Biochemist: What surface does this nanobody cover on its target, a DUF5659 domain-containing protein from the Parcubacteria group?

Target: MAVPTKIKLKDFFKAVQLIAVEKGITANPYKGSRGSAVCFRFFKKNEETPFYLFCYDEDLHSRVIYSDDLKKACKGLGINKKEFEGFVKKMR

Starting binder: DVQLVESGGGSVQAGGSLRLSCAASGKSLSDYVVGWFRQAPGKEREGVAAGLFDYGATYYADSVKGRFTVSLDNAENTVYLQMNSLKPEDTALYYCAASPGVFGNPFDPNNYLYWGQGTQVTVSS

Structure prediction before any mutation:
């Protein structure tokens, strides 16, 4: 099957930022329970319970997101594959 | 962790200029959204400028647009806030803040993870 697709973490964040604006989604960052973990709680408009949680290790030097984590993020944010690929192409 | 240290505050007369610095250690600020905030006595903290420097994007509050400029020096890992044509209402404690990503209003303090201790700016009539 396909080799895992990877994108730079900052390109992923930028794409999500653009999509979040379109969908009225916000997020709050926080430090995770483990040392270098950073997390984002994503919220829908006027809701206090997050609908999706994204965490990563801030100290990891790879600075990439692999296809499995990318698929989970798209599902959690309610983004279809074609829509996301469109945003990533704009970033490249 | 990112540690942020502001400097460059001081007293100036109206019409003057100051440049604030936000020096970082730990991580390269080119990988972060950096925001400048200010809080005057008796007022709510407000965002004044923000930068996504790898994407060439900068944002300014209407009250400072045209007078303040935010920029990054990658070699020094330092973000600057150049403040020109200063007014007494610019008097405040100025903070820099950083986040790996901002998903929402770049002037909302809740969207930033790391904060400096602040540097005082006082503008006299």
């Amino acid at each position: 099957m396909a080799v895992p697709t990877k994108i730079k973490l900052k390109d992923f964040f930028k794409a999500v930022q653009l999509i979040a604006v379109e969908k009225g989604i916000t997020a709050n960052p926080y430090k995770g329970s483990r040392g270098s973990a950073v997390c984002f709680r994503f919220f829908k408009k006027n809701e206090e319970t997050p609908f999706y949680l994204f965490c990563y290790d801030e100290d990891l030097h790879s600075r990439v997101i692999y296809s499995d984590d990318l698929k989970k993020a798209c599902k959690g944010l309610g983004i279809n594959k074609k829509e996301f690929e469109g945003f990533v192409k704009k970033m490249r | 962790d990112v540690q942020l240290v502001e400097s460059g505050g001081g007293s100036v007369q109206a019409g003057g200029s100051l440049r604030l610095s936000c020096a970082a250690s730990g991580k390269s600020l080119s990988d972060y959204v950096v925001g400048w905030f200010r809080q005057a006595p008796g007022k709510e903290r407000e965002g004044v400028a923000a930068g996504l420097f790898d994407y060439g994007a900068t944002y300014y509050a209407d009250s400072v647009k045209g007078r303040f400029t935010v920029s990054l020096d990658n070699a020094e890992n330092t973000v600057y806030l150049q403040m020109n044509s200063l007014k007494p209402e610019d008097t405040a404690l100025y903070y820099c803040a950083a986040s790996p990503g901002v998903f929402g209003n770049p002037f909302d303090p809740n969207n930033y993870l790391y904060w400096g201790q602040g540097t005082q700016v006082t503008v006299s009539s």

Structural biologist: A patch of helix, strand and loop, with hydrophobic side chains bordered by charged ones. Every structure and outcome here is computed rather than measured. Replacements are always in the binder, and the residues they touch are the target's. The baseline is the best design so far.

Biochemist: The first trial puts glutamate in place of both Asp54, which pairs with target Lys10, and Leu113, which rests against Pro29, Tyr30, Lys31 and Val38. What does that do to binding?

Structural biologist: It greatly weakens predicted binding. No reliable pose emerges. A charge may suit Leu113's largely nonpolar site poorly, though neither replacement is tested alone.

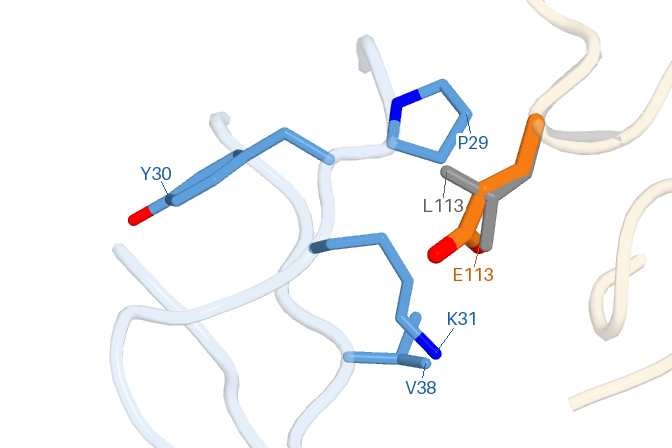
Glutamate (orange) in place of Leu113 (gray), overlaid on the earlier pose, with target Pro29, Tyr30, Lys31 and Val38 (blue). In every panel, a dashed line is a polar contact in that particular model; the discussion ignores those that don't recur across predictions.

Biochemist: Would glycine in place of Asp54, Lys10's partner, and arginine in place of Tyr59, which grazes Gln17, raise or lower binding?

Structural biologist: Neither, by prediction, so the baseline stays. Neither new residue makes a lasting contact, suggesting that Asp54's salt bridge is dispensable.

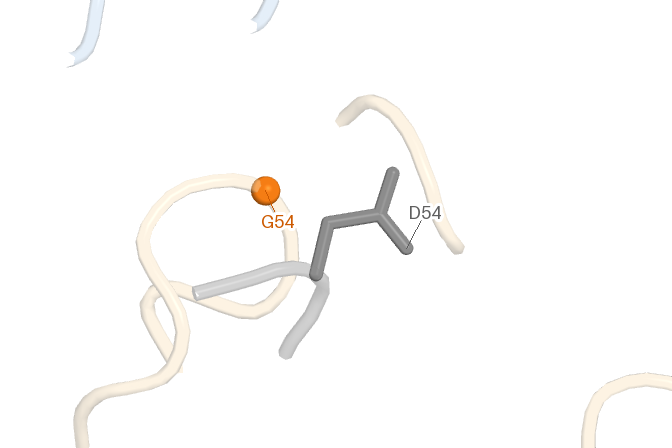
Glycine in place of Asp54, with the old binder overlaid on the new pose.

Biochemist: Asn111 brushes target Ala27, Asn28 and Pro29, and Tyr112 brushes Pro29. Does serine in place of Asn111, with tryptophan in place of Tyr112, enhance affinity?

Structural biologist: Yes, predicted affinity rises, and this becomes the baseline. Both positions keep the same light contacts, which leave the gain unexplained.

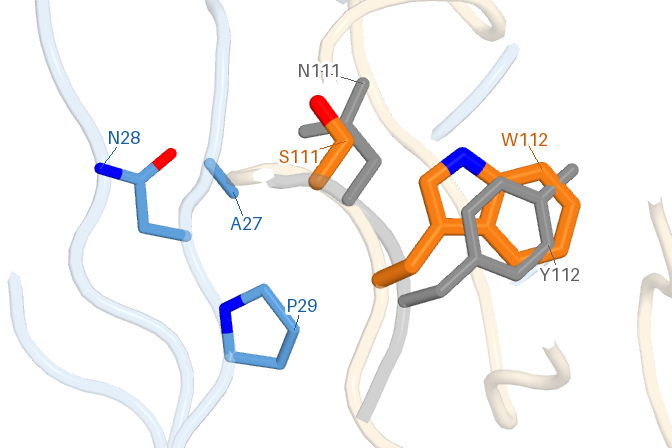
Serine and tryptophan in place of Asn111 and Tyr112, with target Ala27, Asn28 and Pro29.

Biochemist: Now isoleucine in place of Leu52, glutamate in place of Tyr55, and leucine in place of Pro100 and Phe103. What do the originals touch?

Structural biologist: Leu52 grazes Gln17, Tyr55 lies against Lys14, and Pro100 meets Phe13, Phe40 and Tyr56. Phe103, in CDR3, occupies a pocket of target Phe13, Val16, Gln17, Ala27, Phe40 and Phe42, with a backbone hydrogen bond to Ala27.

Biochemist: True or false: this variant binds less tightly.

Structural biologist: True, far less in the prediction. Glu55 gains a salt bridge to Lys14, but positions 100 and 103 both lose Phe40, and the Ala27 hydrogen bond disappears. Poorer seating of CDR3 probably outweighs the gain.

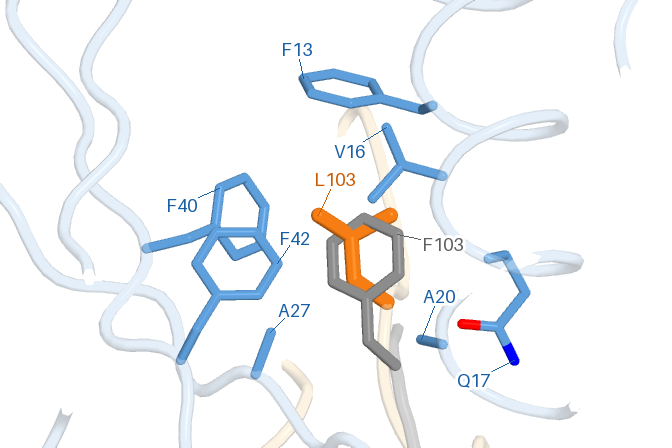
Leucine in place of Phe103, with target Phe13, Ala27, Phe40 and Phe42.

Biochemist: If the only differences were isoleucine in place of Val102, which skims Gln17, and tyrosine in place of Trp112, which skims Pro29, would binding remain the same?

Structural biologist: No, it is predicted to decrease. The contacts look unchanged. Tryptophan may have contributed to the earlier gain, but isoleucine could also be responsible here.

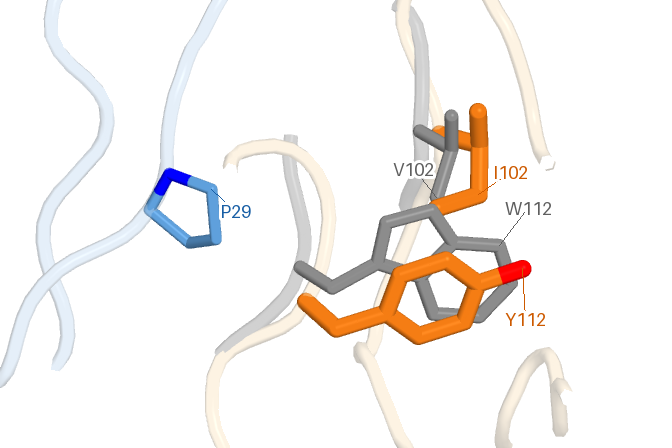
Isoleucine and tyrosine in place of Val102 and Trp112, with target Pro29.

Biochemist: Take phenylalanine in place of Leu52, near Gln17; alanine in place of Asn110, near Ala27 through Pro29; isoleucine in place of Leu113, on the Val38 patch; and glutamate in place of Tyr114, which hydrogen-bonds to Lys31 and Glu58. Does the binder hold on differently?

Structural biologist: Yes, its modelled hold weakens. Phe52 settles against Gln17 and Glu114 pairs with Lys31, but Ile113 misses Val38 and position 114 loses Glu58. Shape seems to matter here beyond charge or hydrophobicity alone.

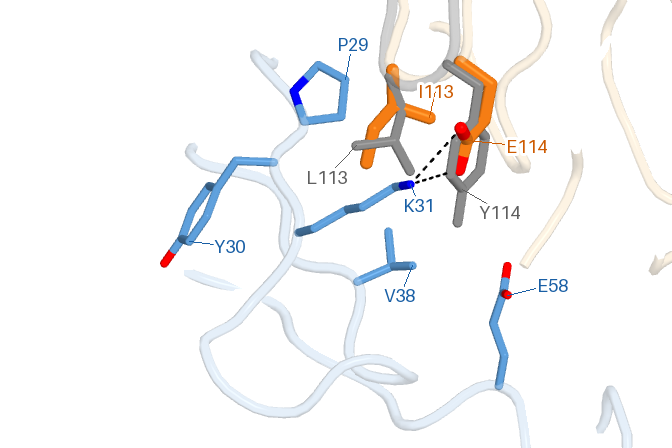
Isoleucine and glutamate in place of Leu113 and Tyr114, with target Lys31, Val38 and Glu58.

Biochemist: Pro100 sits on target Phe13, Phe40 and Tyr56, and Trp112 beside Pro29. What do methionine in place of Pro100 and phenylalanine in place of Trp112 do?

Structural biologist: Nothing notable; predicted binding holds steady, and neither is kept. Met100 trades Phe40 for His61. Binder Tyr32 gains contact with Glu58 while Tyr114 loses Lys31, so gains and losses may cancel.

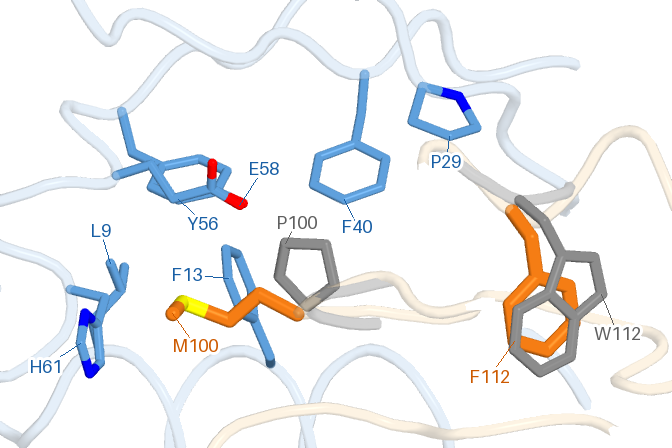
Methionine and phenylalanine in place of Pro100 and Trp112, with target Phe13, Pro29, Tyr56 and His61.

Biochemist: Would asparagine in place of Ser99, lightly touching Pro29 and Phe40, and methionine in place of the pocket-filling Phe103 raise or lower binding?

Structural biologist: Lower it sharply, the prediction says. Met103 retains only Gln17 and loses the backbone bond to Ala27. A flexible chain probably cannot match a flat ring among the target's phenylalanines.

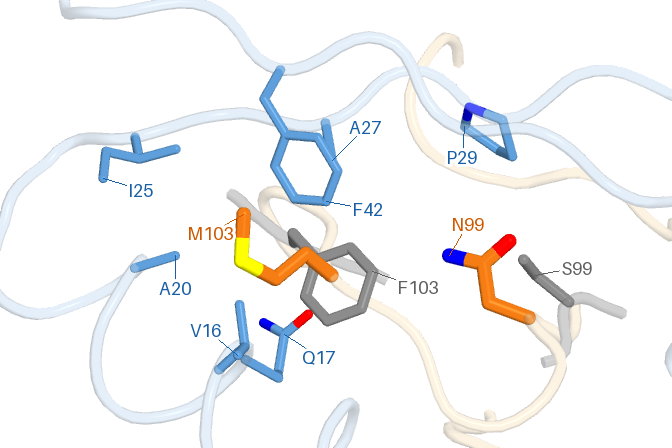
Asparagine and methionine in place of Ser99 and Phe103, with target Gln17, Ala27, Pro29 and Phe42.

Biochemist: Does phenylalanine in place of Tyr55, on Lys14, with leucine in place of Phe103, in the pocket, enhance affinity?

Structural biologist: No, computed affinity is diminished. Phe55 keeps Lys14 and adds Gln17. Leu103 preserves the Ala27 bond and reaches Ala20 and Thr26, but loses Phe13, suggesting an incomplete substitute for the ring.

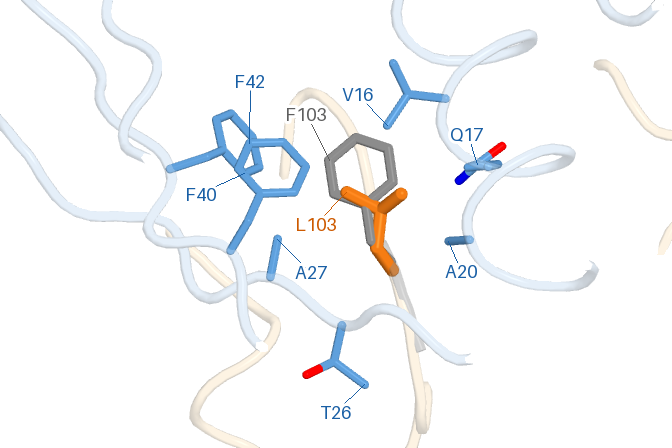
Leucine in place of Phe103, with target Val16, Ala20, Thr26, Ala27 and Phe40.

Biochemist: True or false: arginine in place of Leu52, which grazes Gln17, plus asparagine in place of Gly101, which grazes Phe40, loosens binding.

Structural biologist: True, the predicted loss is large. With no dependable pose, the cause is uncertain; a polar side chain at 101 may fit badly beside the aromatic patch.

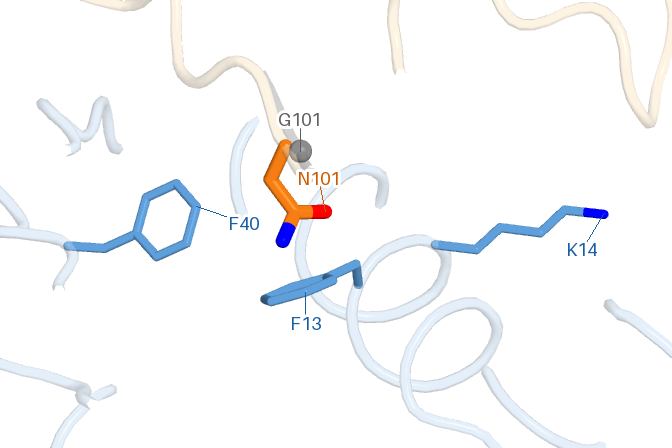
Asparagine in place of Gly101, overlaid on the earlier pose, with target Phe13, Lys14 and Phe40.

Biochemist: Consider alanine in place of Val33 and leucine in place of Phe107, where neither original has a stable contact; methionine in place of Pro100, on the aromatic patch; and arginine in place of Asn110, brushing Ala27 through Pro29. With only those differences, would binding remain the same?

Structural biologist: No, it is predicted to increase, and all four enter the baseline. Met100 lies against Phe13, Tyr56, Glu58 and Arg63, and binder Gly104 gains a backbone hydrogen bond to Gln17. Arg110 stays peripheral, while Ala33 and Leu107 might adjust the loop indirectly. Methionine brought no net gain in its earlier pairing, so it cannot take sole credit.

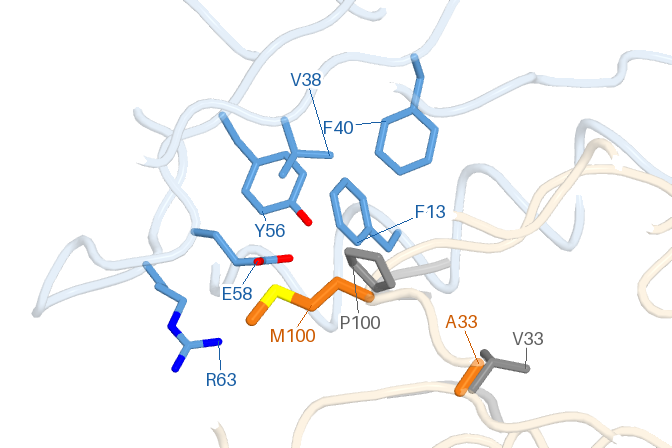
Methionine and alanine in place of Pro100 and Val33, with target Phe13, Tyr56, Glu58 and Arg63.

Biochemist: Arg110 and Ser111 both skim the target strand around Ala27 and Pro29. With glutamine in place of Arg110 and tryptophan in place of Ser111, does the binder hold on differently?

Structural biologist: Yes, it is expected to lose some hold. Trp111 spreads over Thr26, Ala27 and Asn28, but Gly104's bond disappears, and binder Asp1 and Lys27 approach like charges on Glu58 and Arg63. The bulk may shift the binder unfavorably.

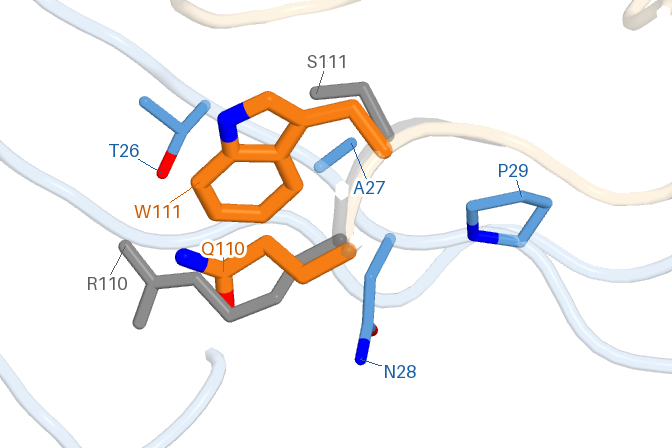
Glutamine and tryptophan in place of Arg110 and Ser111, with target Thr26 through Pro29.

Biochemist: Next come valine in place of Leu52, near Gln17; arginine in place of Tyr55, on Lys14 and Gln17; glutamine in place of Gly104, bonded to Gln17; and glycine in place of Arg110, beside the strand. What happens to binding?

Structural biologist: Predicted binding weakens greatly, and the pose is uncertain. Arg55 might repel target Lys14, and Gln104 might crowd the helix.

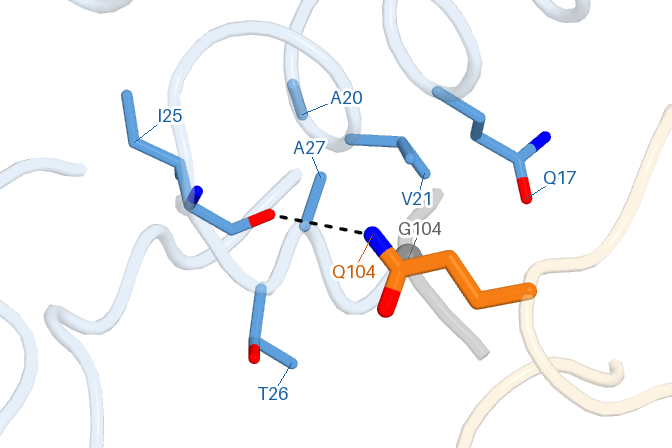
Glutamine in place of Gly104, with target Gln17, Ala20, Val21 and Ala27.

Biochemist: Would leucine in place of Gly104, Gln17's partner, and alanine in place of Leu113, covering Pro29 through Lys31 and Val38, raise or lower binding?

Structural biologist: A steep drop is predicted, without a trustworthy pose. Plausibly this adds bulk where the loop has little room and removes it where packing is useful.

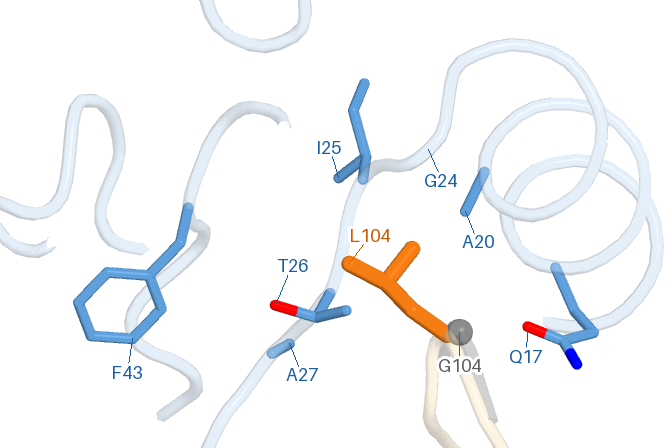
Leucine in place of Gly104, overlaid on the earlier pose, with target Gln17, Ala20 and Ala27.

Biochemist: Binder Tyr32 leans on Glu58, Gly101 grazes Phe13 and Phe40, Phe103 fills the pocket, and Gly104 bonds to Gln17. Does isoleucine in place of all four enhance affinity?

Structural biologist: No, predicted affinity is much diminished, and no convincing complex forms. Branched side chains may restrict a turn that the glycines allow, and the pocket loses its ring too.

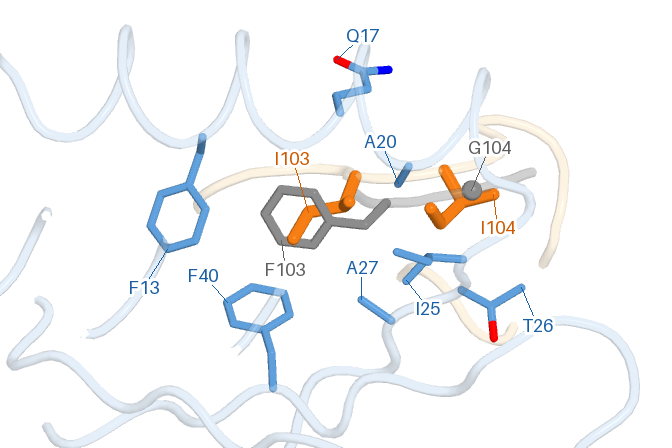
Isoleucine in place of Phe103 and Gly104, with target Phe13, Gln17, Ala27 and Phe40.

Biochemist: Take glycine in place of Asp31, which pairs with Lys10 and Arg63; phenylalanine in place of Gly101, beside the pocket; leucine in place of Phe103, inside it; and glycine in place of Pro106, near Gln17. True or false: it binds less tightly.

Structural biologist: True, as modelled. Phe101 takes up Phe13, Val16 and Phe40, while Leu103 shifts toward Val21 and Ile25 without the Ala27 bond. The new ring may partly compensate, but Asp31's salt bridges are also gone.

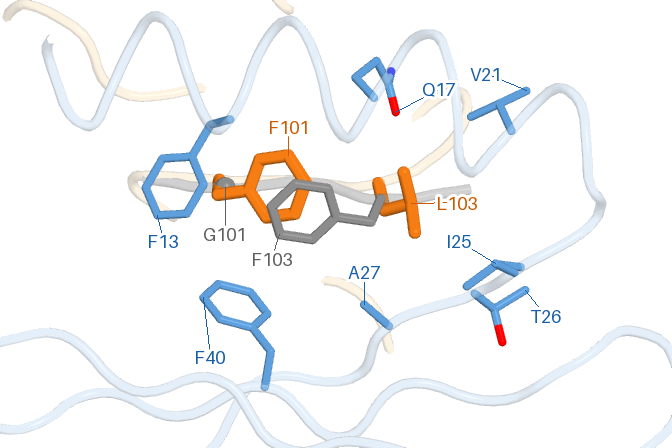
Phenylalanine and leucine in place of Gly101 and Phe103, with target Phe13, Val21, Ile25 and Phe40.

Biochemist: Suppose we have glutamine in place of Leu52, near Gln17; aspartate in place of Met100, on Phe13, Tyr56, Glu58 and Arg63; leucine in place of Phe103, in the pocket; and glutamate in place of Leu113, on the Val38 patch. Would binding remain the same?

Structural biologist: No, it is predicted to fall a long way, with no settled pose. Putting carboxylates against two largely nonpolar surfaces is probably costly, as they must shed water.

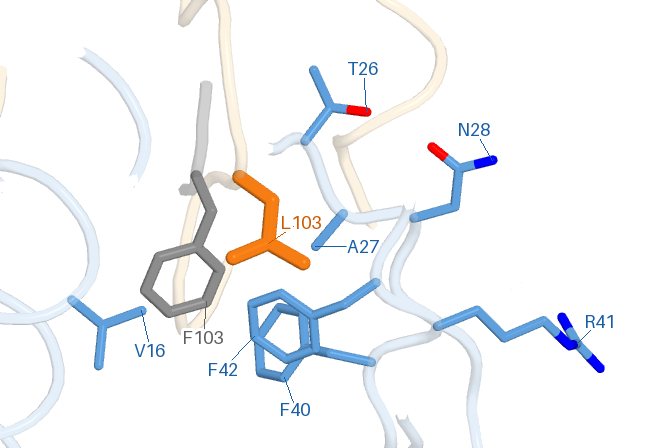
Leucine in place of Phe103, overlaid on the earlier pose, with target Val16, Ala27, Phe40 and Phe42.

Biochemist: Which design comes out best?

Structural biologist: The eleventh trial's, predicted to bind far better than the start. It carries Ala33, Met100, Leu107 and Arg110, plus Ser111 and Trp112 from the third trial.

Final binder: DVQLVESGGGSVQAGGSLRLSCAASGKSLSDYAVGWFRQAPGKEREGVAAGLFDYGATYYADSVKGRFTVSLDNAENTVYLQMNSLKPEDTALYYCAASMGVFGNPLDPRSWLYWGQGTQVTVSS

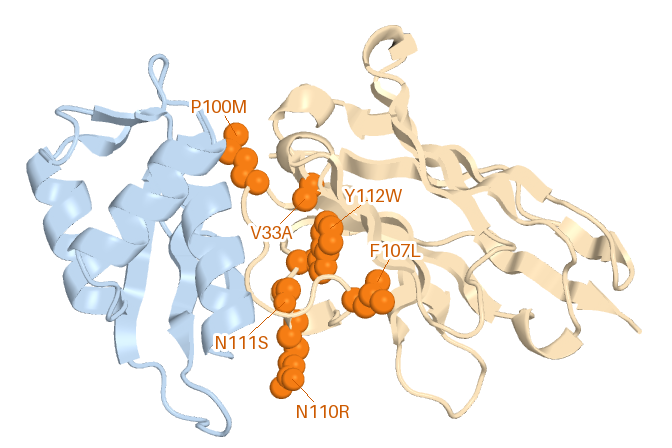
The final complex, with the target pale blue, the binder pale orange, and side chains differing from the start as orange spheres.

Biochemist: So what does this target want from a binder?

Structural biologist: The predictions favor a hydrophobic CDR3: phenylalanine at 103 filling the pocket and bonding through its backbone to target Ala27, methionine or proline at 100 against Phe13 and Tyr56, and leucine at 113 reaching Val38. Glycines at 101 and 104 seem to let that loop fit.

At the rim, they favor binder Asp31 facing target Lys10 and Arg63, Tyr55 against Lys14, and Tyr114 against Lys31 and Glu58. Both improvements include positions with little direct contact, so those deserve attention too.

They argue against an aliphatic residue at 103, bulk at 101 or 104, acids at 100 or 113, and trading good packing for a new salt bridge. Because the replacements come in groups, each of these preferences remains an inference.